User: Which surface of the target does this 94-residue minibinder cover? The target is a bacterial carrier domain-containing protein.

Target sequence: MELEKKIKGYILENYLFTDDESQLASGDSLLERGIIDSTGILEVIMFLEDEFGVTVDDDEMVPENLDSVANLVAFVQRKKATA

Starting binder: MSEEEARERIRSYRERVRSGEFKSAEEARSALEEVARFLMDFFRSGGHLDFAERIRDHYERLRRENPEETLESYLFQLRQVLRLGLLILTFELR

Folding the sequences together gives this model.
């Protein structure tokens, strides 16, 4: 299963309450669109750690890694490549 | 206190946890309570009552869901409160 589908599906289900992939573009800012707040970002981090077995360090908790589906996908790919 | 000073204080606590400074449940619980109060006071003084309440609600939920009074339980809670503080500073206050 494609990594993007898993991450996008999680956000659609838990924060937009839909399975319609057209409601969320991979490049959309999760914070600016009001989809998620800082508590929600923490929940997304825990999802990534549980689902993909990665560890998110405090210095990695930045918008460039976490503020869109595209950012989250790229981040997980980098963490898995260096595990 | 400035946002940068708050970030530095969060980093300091994170390093103290990582280095194993807290050796007992009482030490970890005291640190957890210090950090929760520090973050609530910081956000209140900055005019961000909503962020202060978010820290308090997170802290209270962690305490309820982790009733064991062990070193590991308090360190877990401390890490999660620190993470939320940093996320608010980084994502919502930038």
């Amino acid at each position: 299963m494609e990594l993007e589908k898993k991450i996008k599906g999680y956000i659609l289900e838990n924060y937009l309450f839909t399975d319609d992939e057209s409601q969320l573009a991979s490049g959309d800012s999760l914070l600016e669109r009001g989809i998620i707040d800082s508590t929600g970002i923490l929940e997304v981090i825990m999802f990534l750690e549980d689902e993909f077995g990665v560890t998110v360090d405090d210095d990695e908790m930045v918008p460039e890694n976490l503020d869109s589906v595209a950012n989250l996908v790229a981040f997980v790919q980098r963490k898995k490549a260096t595990a | 206190m400035s946002e940068e000073e708050a970030r530095e204080r969060i980093r300091s606590y994170r390093e103290r946890v990582r280095s194993g400074e807290f050796k007992s449940a009482e030490e970890a619980r005291s640190a957890l309570e210090e950090v929760a109060r520090f973050l609530m006071d910081f956000f209140r003084s900055g005019g961000h009552l909503d962020f202060a309440e978010r820290i308090r609600d997170h802290y209270e939920r962690l305490r309820r869901e982790n009733p064991e009074e062990t070193l590991e339980s308090y360190l877990f809670q401390l890490r999660q409160v620190l993470r939320l503080g940093l996320l608010i500073l980084t994502f919502e206050l930038r």

Model: It covers a hydrophobic patch formed by target L31, I41, L42, I45, M61, V62, P63 and L66, bordered by polar D37, S38, E49 and D58. Binder helix 4 lies across it, with further contacts from helices 1 and 3. All structures and binding effects here are computed, not measured. Each trial edits the baseline, the best binder so far.

User: How does L84N with L87W and F91L rank against the baseline?

Model: The baseline is predicted to bind far more strongly. On its helix 4, L84 meets target S38, while L87 and F91 cover the hydrophobic patch. Resizing them may spoil the fit, but the variant cannot be placed reliably.

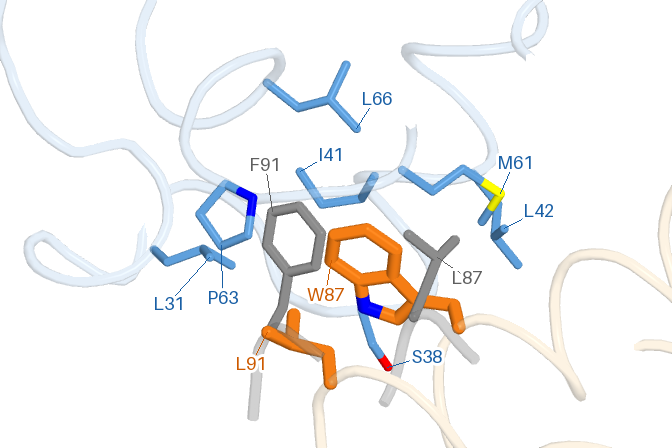
L87W and F91L near target I41, L42 and M61, with old side chains gray, new ones orange and target residues blue. Here and below, any dashes link polar atoms that lie close in one sampled model; only those that persist from model to model count as bonds in the text.

User: Is R54K with E92Y and R94W a gain, a loss or neutral?

Model: A predicted loss. Binder R54, on helix 3, forms a salt bridge with target D37, and binder E92 hydrogen-bonds to target S38; loop residue R94 has no lasting contact. Those polar links may suffer, though the variant's placement is uncertain.

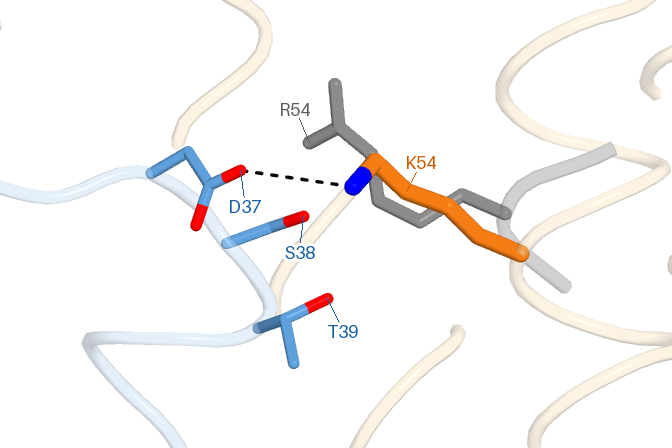
R54K near target D37, S38 and T39.

User: Does R54Y with R83W give a poorer binder?

Model: Yes, a far poorer one in the prediction. Binder R83, on helix 4, lies against target L42 and M61, pairs with E49 and hydrogen-bonds to the V56 backbone. Aromatics cannot replace either arginine's salt bridge, a plausible cause, although no dependable pose emerges.

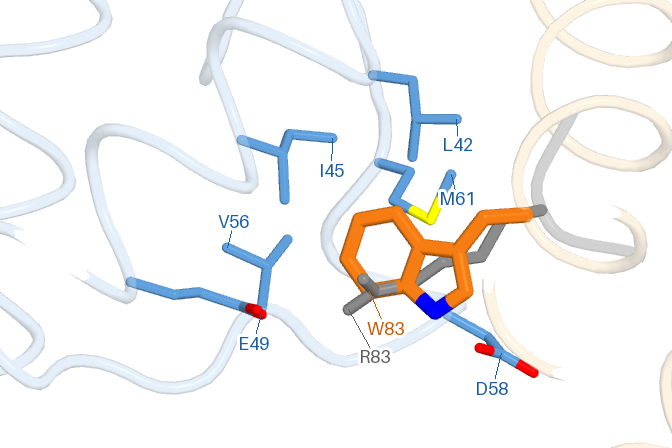
R83W near target L42, E49, V56 and M61.

User: Would R54S, I88L and F91G make the binder better?

Model: Probably not; predicted binding is worse, and the new contacts are unresolved. Binder I88 only grazes target S38, but F91 nestles among target L31, I41, M61, V62, P63 and L66. Glycine presumably leaves that site empty, though the other edits may contribute.

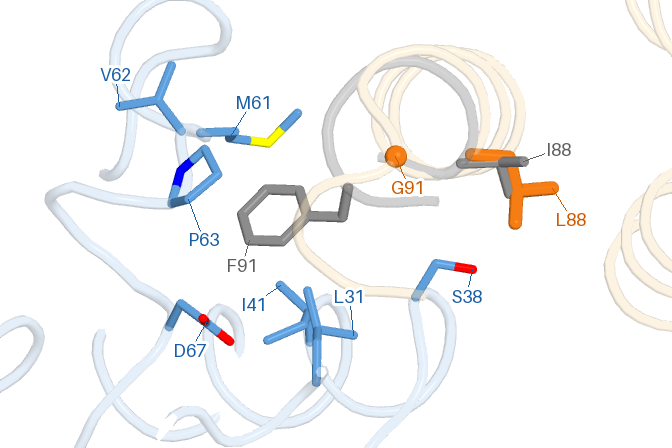
F91G and I88L, laid onto the earlier pose, near target S38, I41 and M61.

User: Do L87M, I88Q and R94L favour or disfavour binding?

Model: They are predicted to disfavour it strongly. Binder L87 fits against target I41, L42, I45 and M61. Flexible methionine beside polar glutamine may suit this surface less well, but there is no trustworthy pose to check.

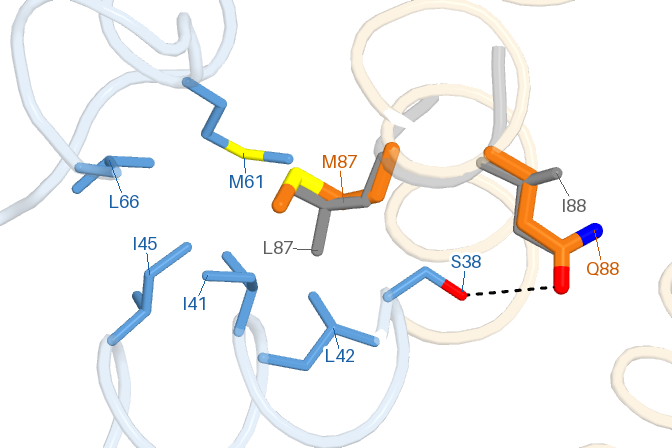
L87M and I88Q near target S38, I41, L42 and I45.

User: Which binds more strongly, L86I with R94H or the baseline?

Model: Neither; they are predicted to be equivalent. Isoleucine keeps leucine's helix 4 contacts with target D58 and M61, and binder position 94 stays unengaged.

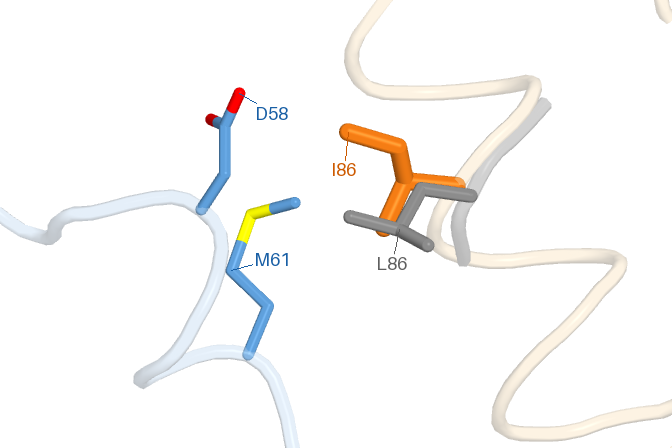
L86I beside target D58 and M61.

User: How would you label R94M alone: gain, loss or neutral?

Model: Neutral, as modelled. Neither side chain holds a contact from the binder's tail. The starting design remains the baseline.

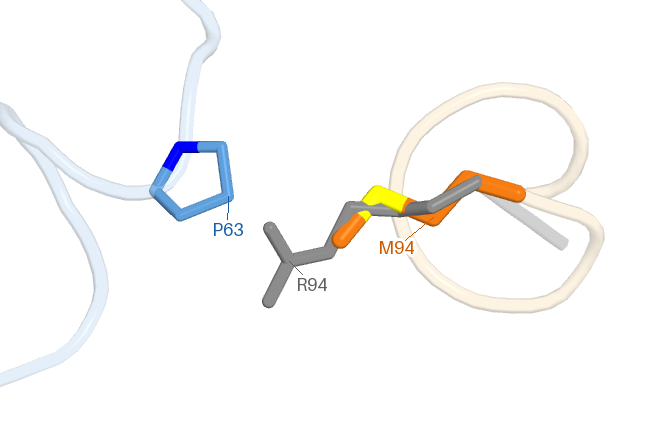
R94M near target P63.

User: Is the H58Y variant a poorer binder?

Model: No, it is predicted to be better, and becomes the baseline. Histidine on binder helix 3 only brushes target L42, whereas tyrosine rests against both T39 and L42. The larger ring probably buries more of the patch's edge.

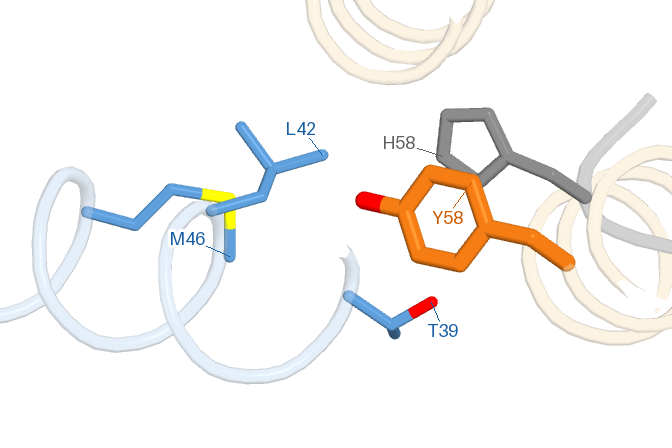
H58Y near target T39, L42 and M46.

User: Would S30R with R54T improve the binder?

Model: Probably not; predicted binding looks unchanged. Binder position 30, on helix 2, stays out of contact. R54 in this baseline leans on target D37, and threonine trades that for a glancing touch on T39.

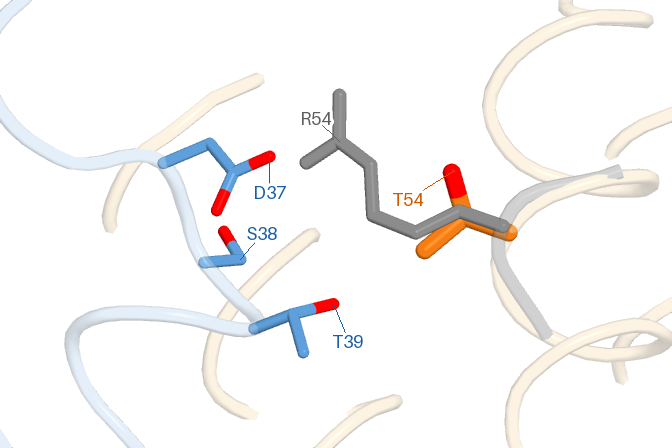
R54T near target D37, S38 and T39.

User: How do L84H, L86A and I88S affect binding?

Model: They disfavour it in the prediction. Binder H84 gains a hydrogen bond to target T39, and S88 gains one to target S38. However, A86 leaves target D58 and scarcely reaches M61, which also loses its contact with binder R83. The new hydrogen bonds apparently do not repay the lost packing.

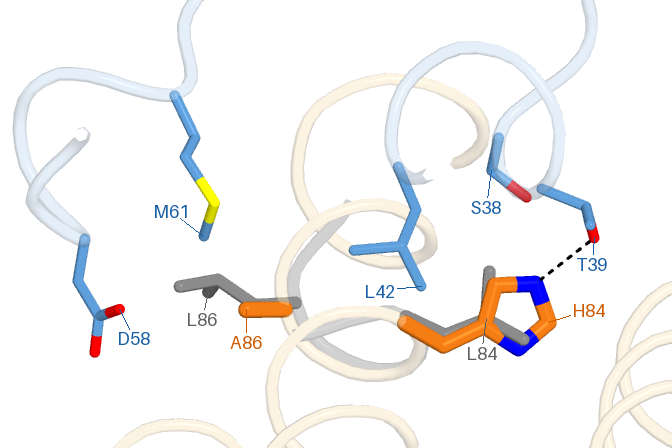
L84H and L86A near target T39, L42, D58 and M61.

User: Where does Y74E rank against the baseline?

Model: The two look equivalent in computed binding. This part of binder helix 4 makes no persistent target contact with either residue.

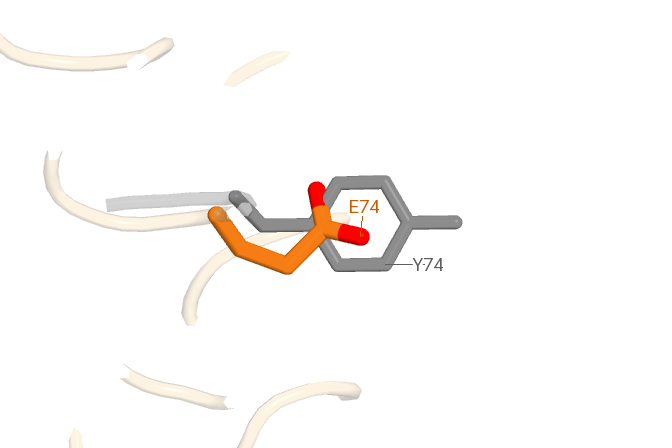
Y74E, with no target residue close enough to draw.

User: Is Q80A with T90A a gain, a loss or neutral?

Model: A modelled loss. On binder helix 4, Q80 skims target L42 and M46, and T90 skims target M61. A80 keeps only the light L42 touch, A90 adds one with target P63, and binder R54 gains a hydrogen bond to target S38. These small shifts do not explain the result.

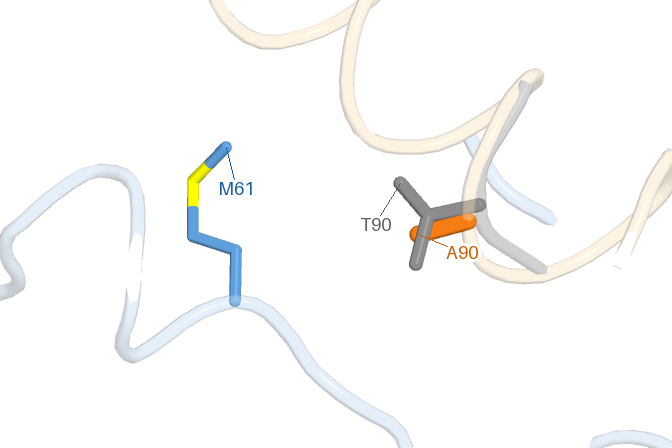
T90A beside target M61.

User: Does R14L with F51H make a poorer binder?

Model: No, a better one by prediction, and both edits join the baseline. On binder helix 1, leucine still rests against target D58 but gives up arginine's salt bridge. Position 51, on helix 3, has no stable contact either way. The contacts do not account for the gain, and neither edit can be credited alone.

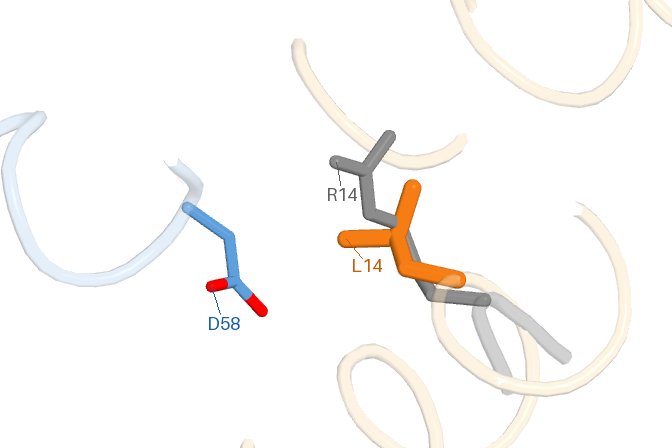
R14L beside target D58.

User: Would S30R, S73N and Y74E make it better?

Model: Probably not; modelled binding is about the same. These positions on binder helices 2 and 4 stay off the interface.

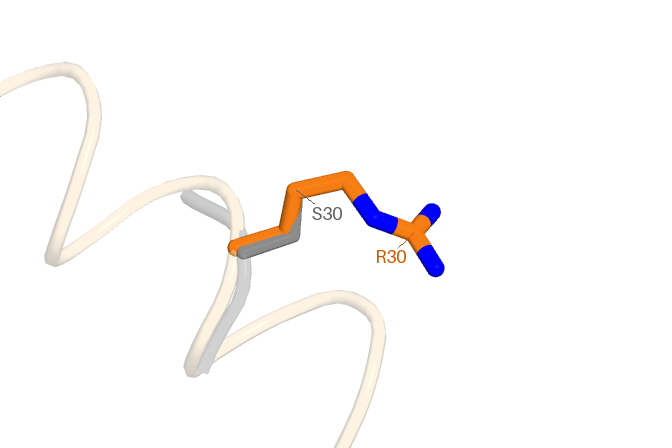
S30R, with no target residue close enough to draw.

User: Does R54Y alone favour or disfavour binding?

Model: It is predicted to disfavour binding. Binder R54 now lightly touches target D37, S38 and T39. Tyrosine loses the S38 touch, and binder L86 comes away from target D58. The rigid ring may shift how the binder sits; lost charge alone seems insufficient, since threonine is tolerated in the trial with S30R.

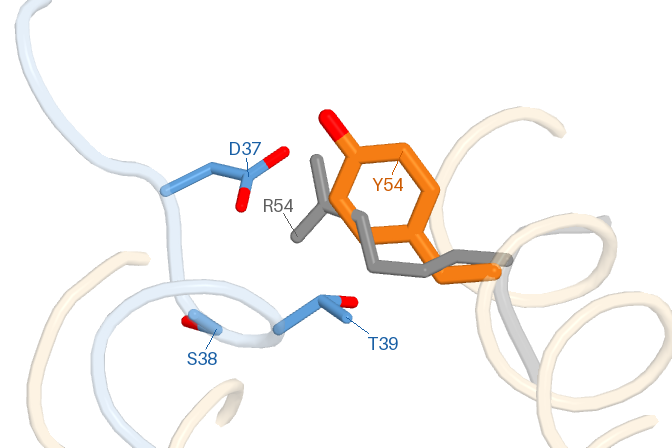
R54Y near target D37, S38 and T39.

User: Which is stronger, the baseline or Q80M with R83N and F91L?

Model: The baseline, by a wide predicted margin. Binder N83 keeps target M61 but loses L42, the E49 salt bridge and the V56 hydrogen bond. Binder L91 no longer reaches target M61 or L66, and binder L86 also loses M61. Closer packing of M80 on target L42 and a new salt bridge from binder R11 to target D58 apparently cannot offset the smaller side chains.

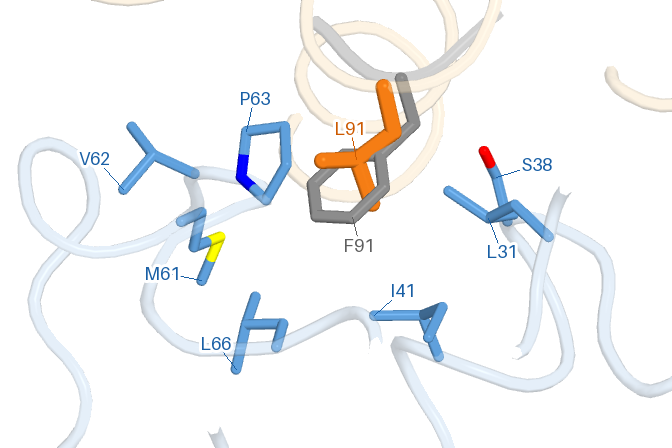
F91L among target L31, I41, M61, V62, P63 and L66.

User: Gain, loss or neutral for Y58A with E92R?

Model: A computed loss. Alanine gives up the ring's contacts with target T39 and L42, arginine loses glutamate's hydrogen bonds to target S38, and binder L84 parts from T39. Arginine cannot accept hydrogen bonds as a carboxylate does, but either edit could be responsible.

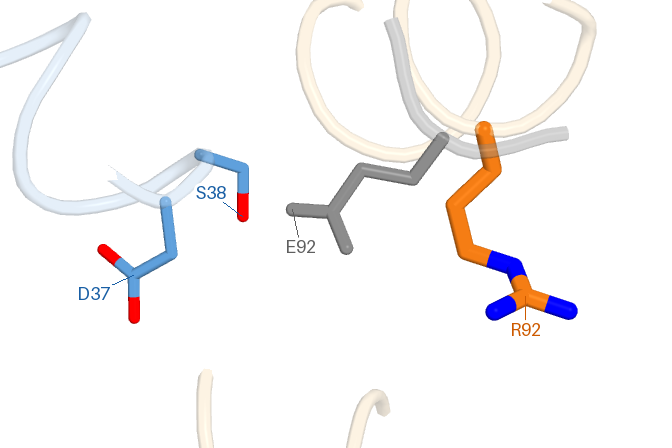
E92R near target D37 and S38.

User: Is the variant with V35A, R54T and L89I a poorer binder?

Model: No, it is predicted to bind better, and becomes the baseline. Binder positions 35 and 89, on helices 2 and 4, hold no target contact before or after. T54 just grazes target T39, dropping arginine's light touches on D37 and S38. The contacts leave the gain unexplained, and R54T with S30R is neutral, so credit belongs to the set.

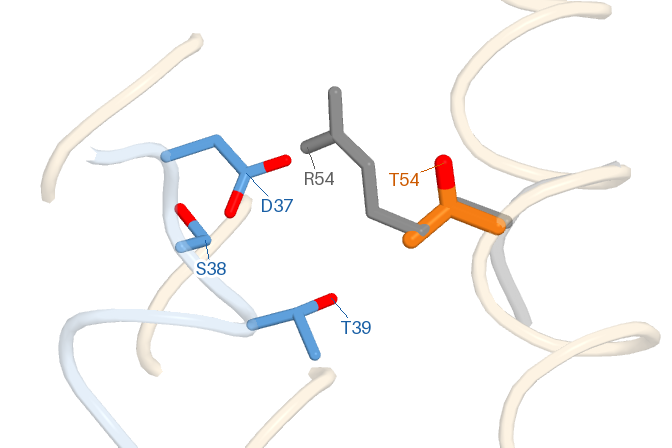
R54T beside target D37, S38 and T39.

User: Which design is best overall?

Model: The one carrying R14L, V35A, F51H, R54T, H58Y and L89I. It is predicted to bind far better than the start, with a confidently modelled interface.

Final binder: MSEEEARERIRSYLERVRSGEFKSAEEARSALEEAARFLMDFFRSGGHLDHAETIRDYYERLRRENPEETLESYLFQLRQVLRLGLLIITFELR

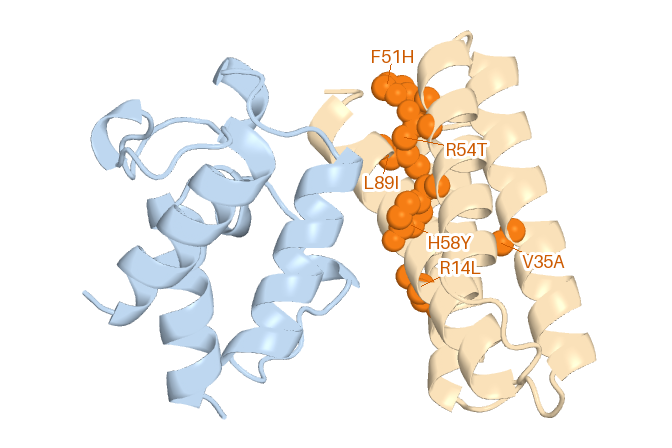
The final complex, with the target pale blue, the binder pale orange and side chains that differ from the start as orange spheres.

User: What does this target want from a binder?

Model: The predictions favour a hydrophobic face on helix 4: phenylalanine at 91 between target L31, I41 and M61, leucine at 87 against target L42 and I45, leucine at 84, and leucine or isoleucine at 86. Around it, they favour a long, positive R83 reaching target E49 and V56, and a hydrogen-bond acceptor, E92, at target S38. Most of that evidence comes from combined edits; the clearest single gain is tyrosine at binder 58, over target T39 and L42.

At the rim, the final model pairs binder R18 with target D58 and binder R61 with target E43, while binder L14 also rests on target D58. Binder positions 30, 73, 74 and 94 appear tolerant. The predictions argue against tyrosine at 54, alanines at both 80 and 90, and combinations that shrink the hydrophobic face, make it more polar, or replace R83 or E92.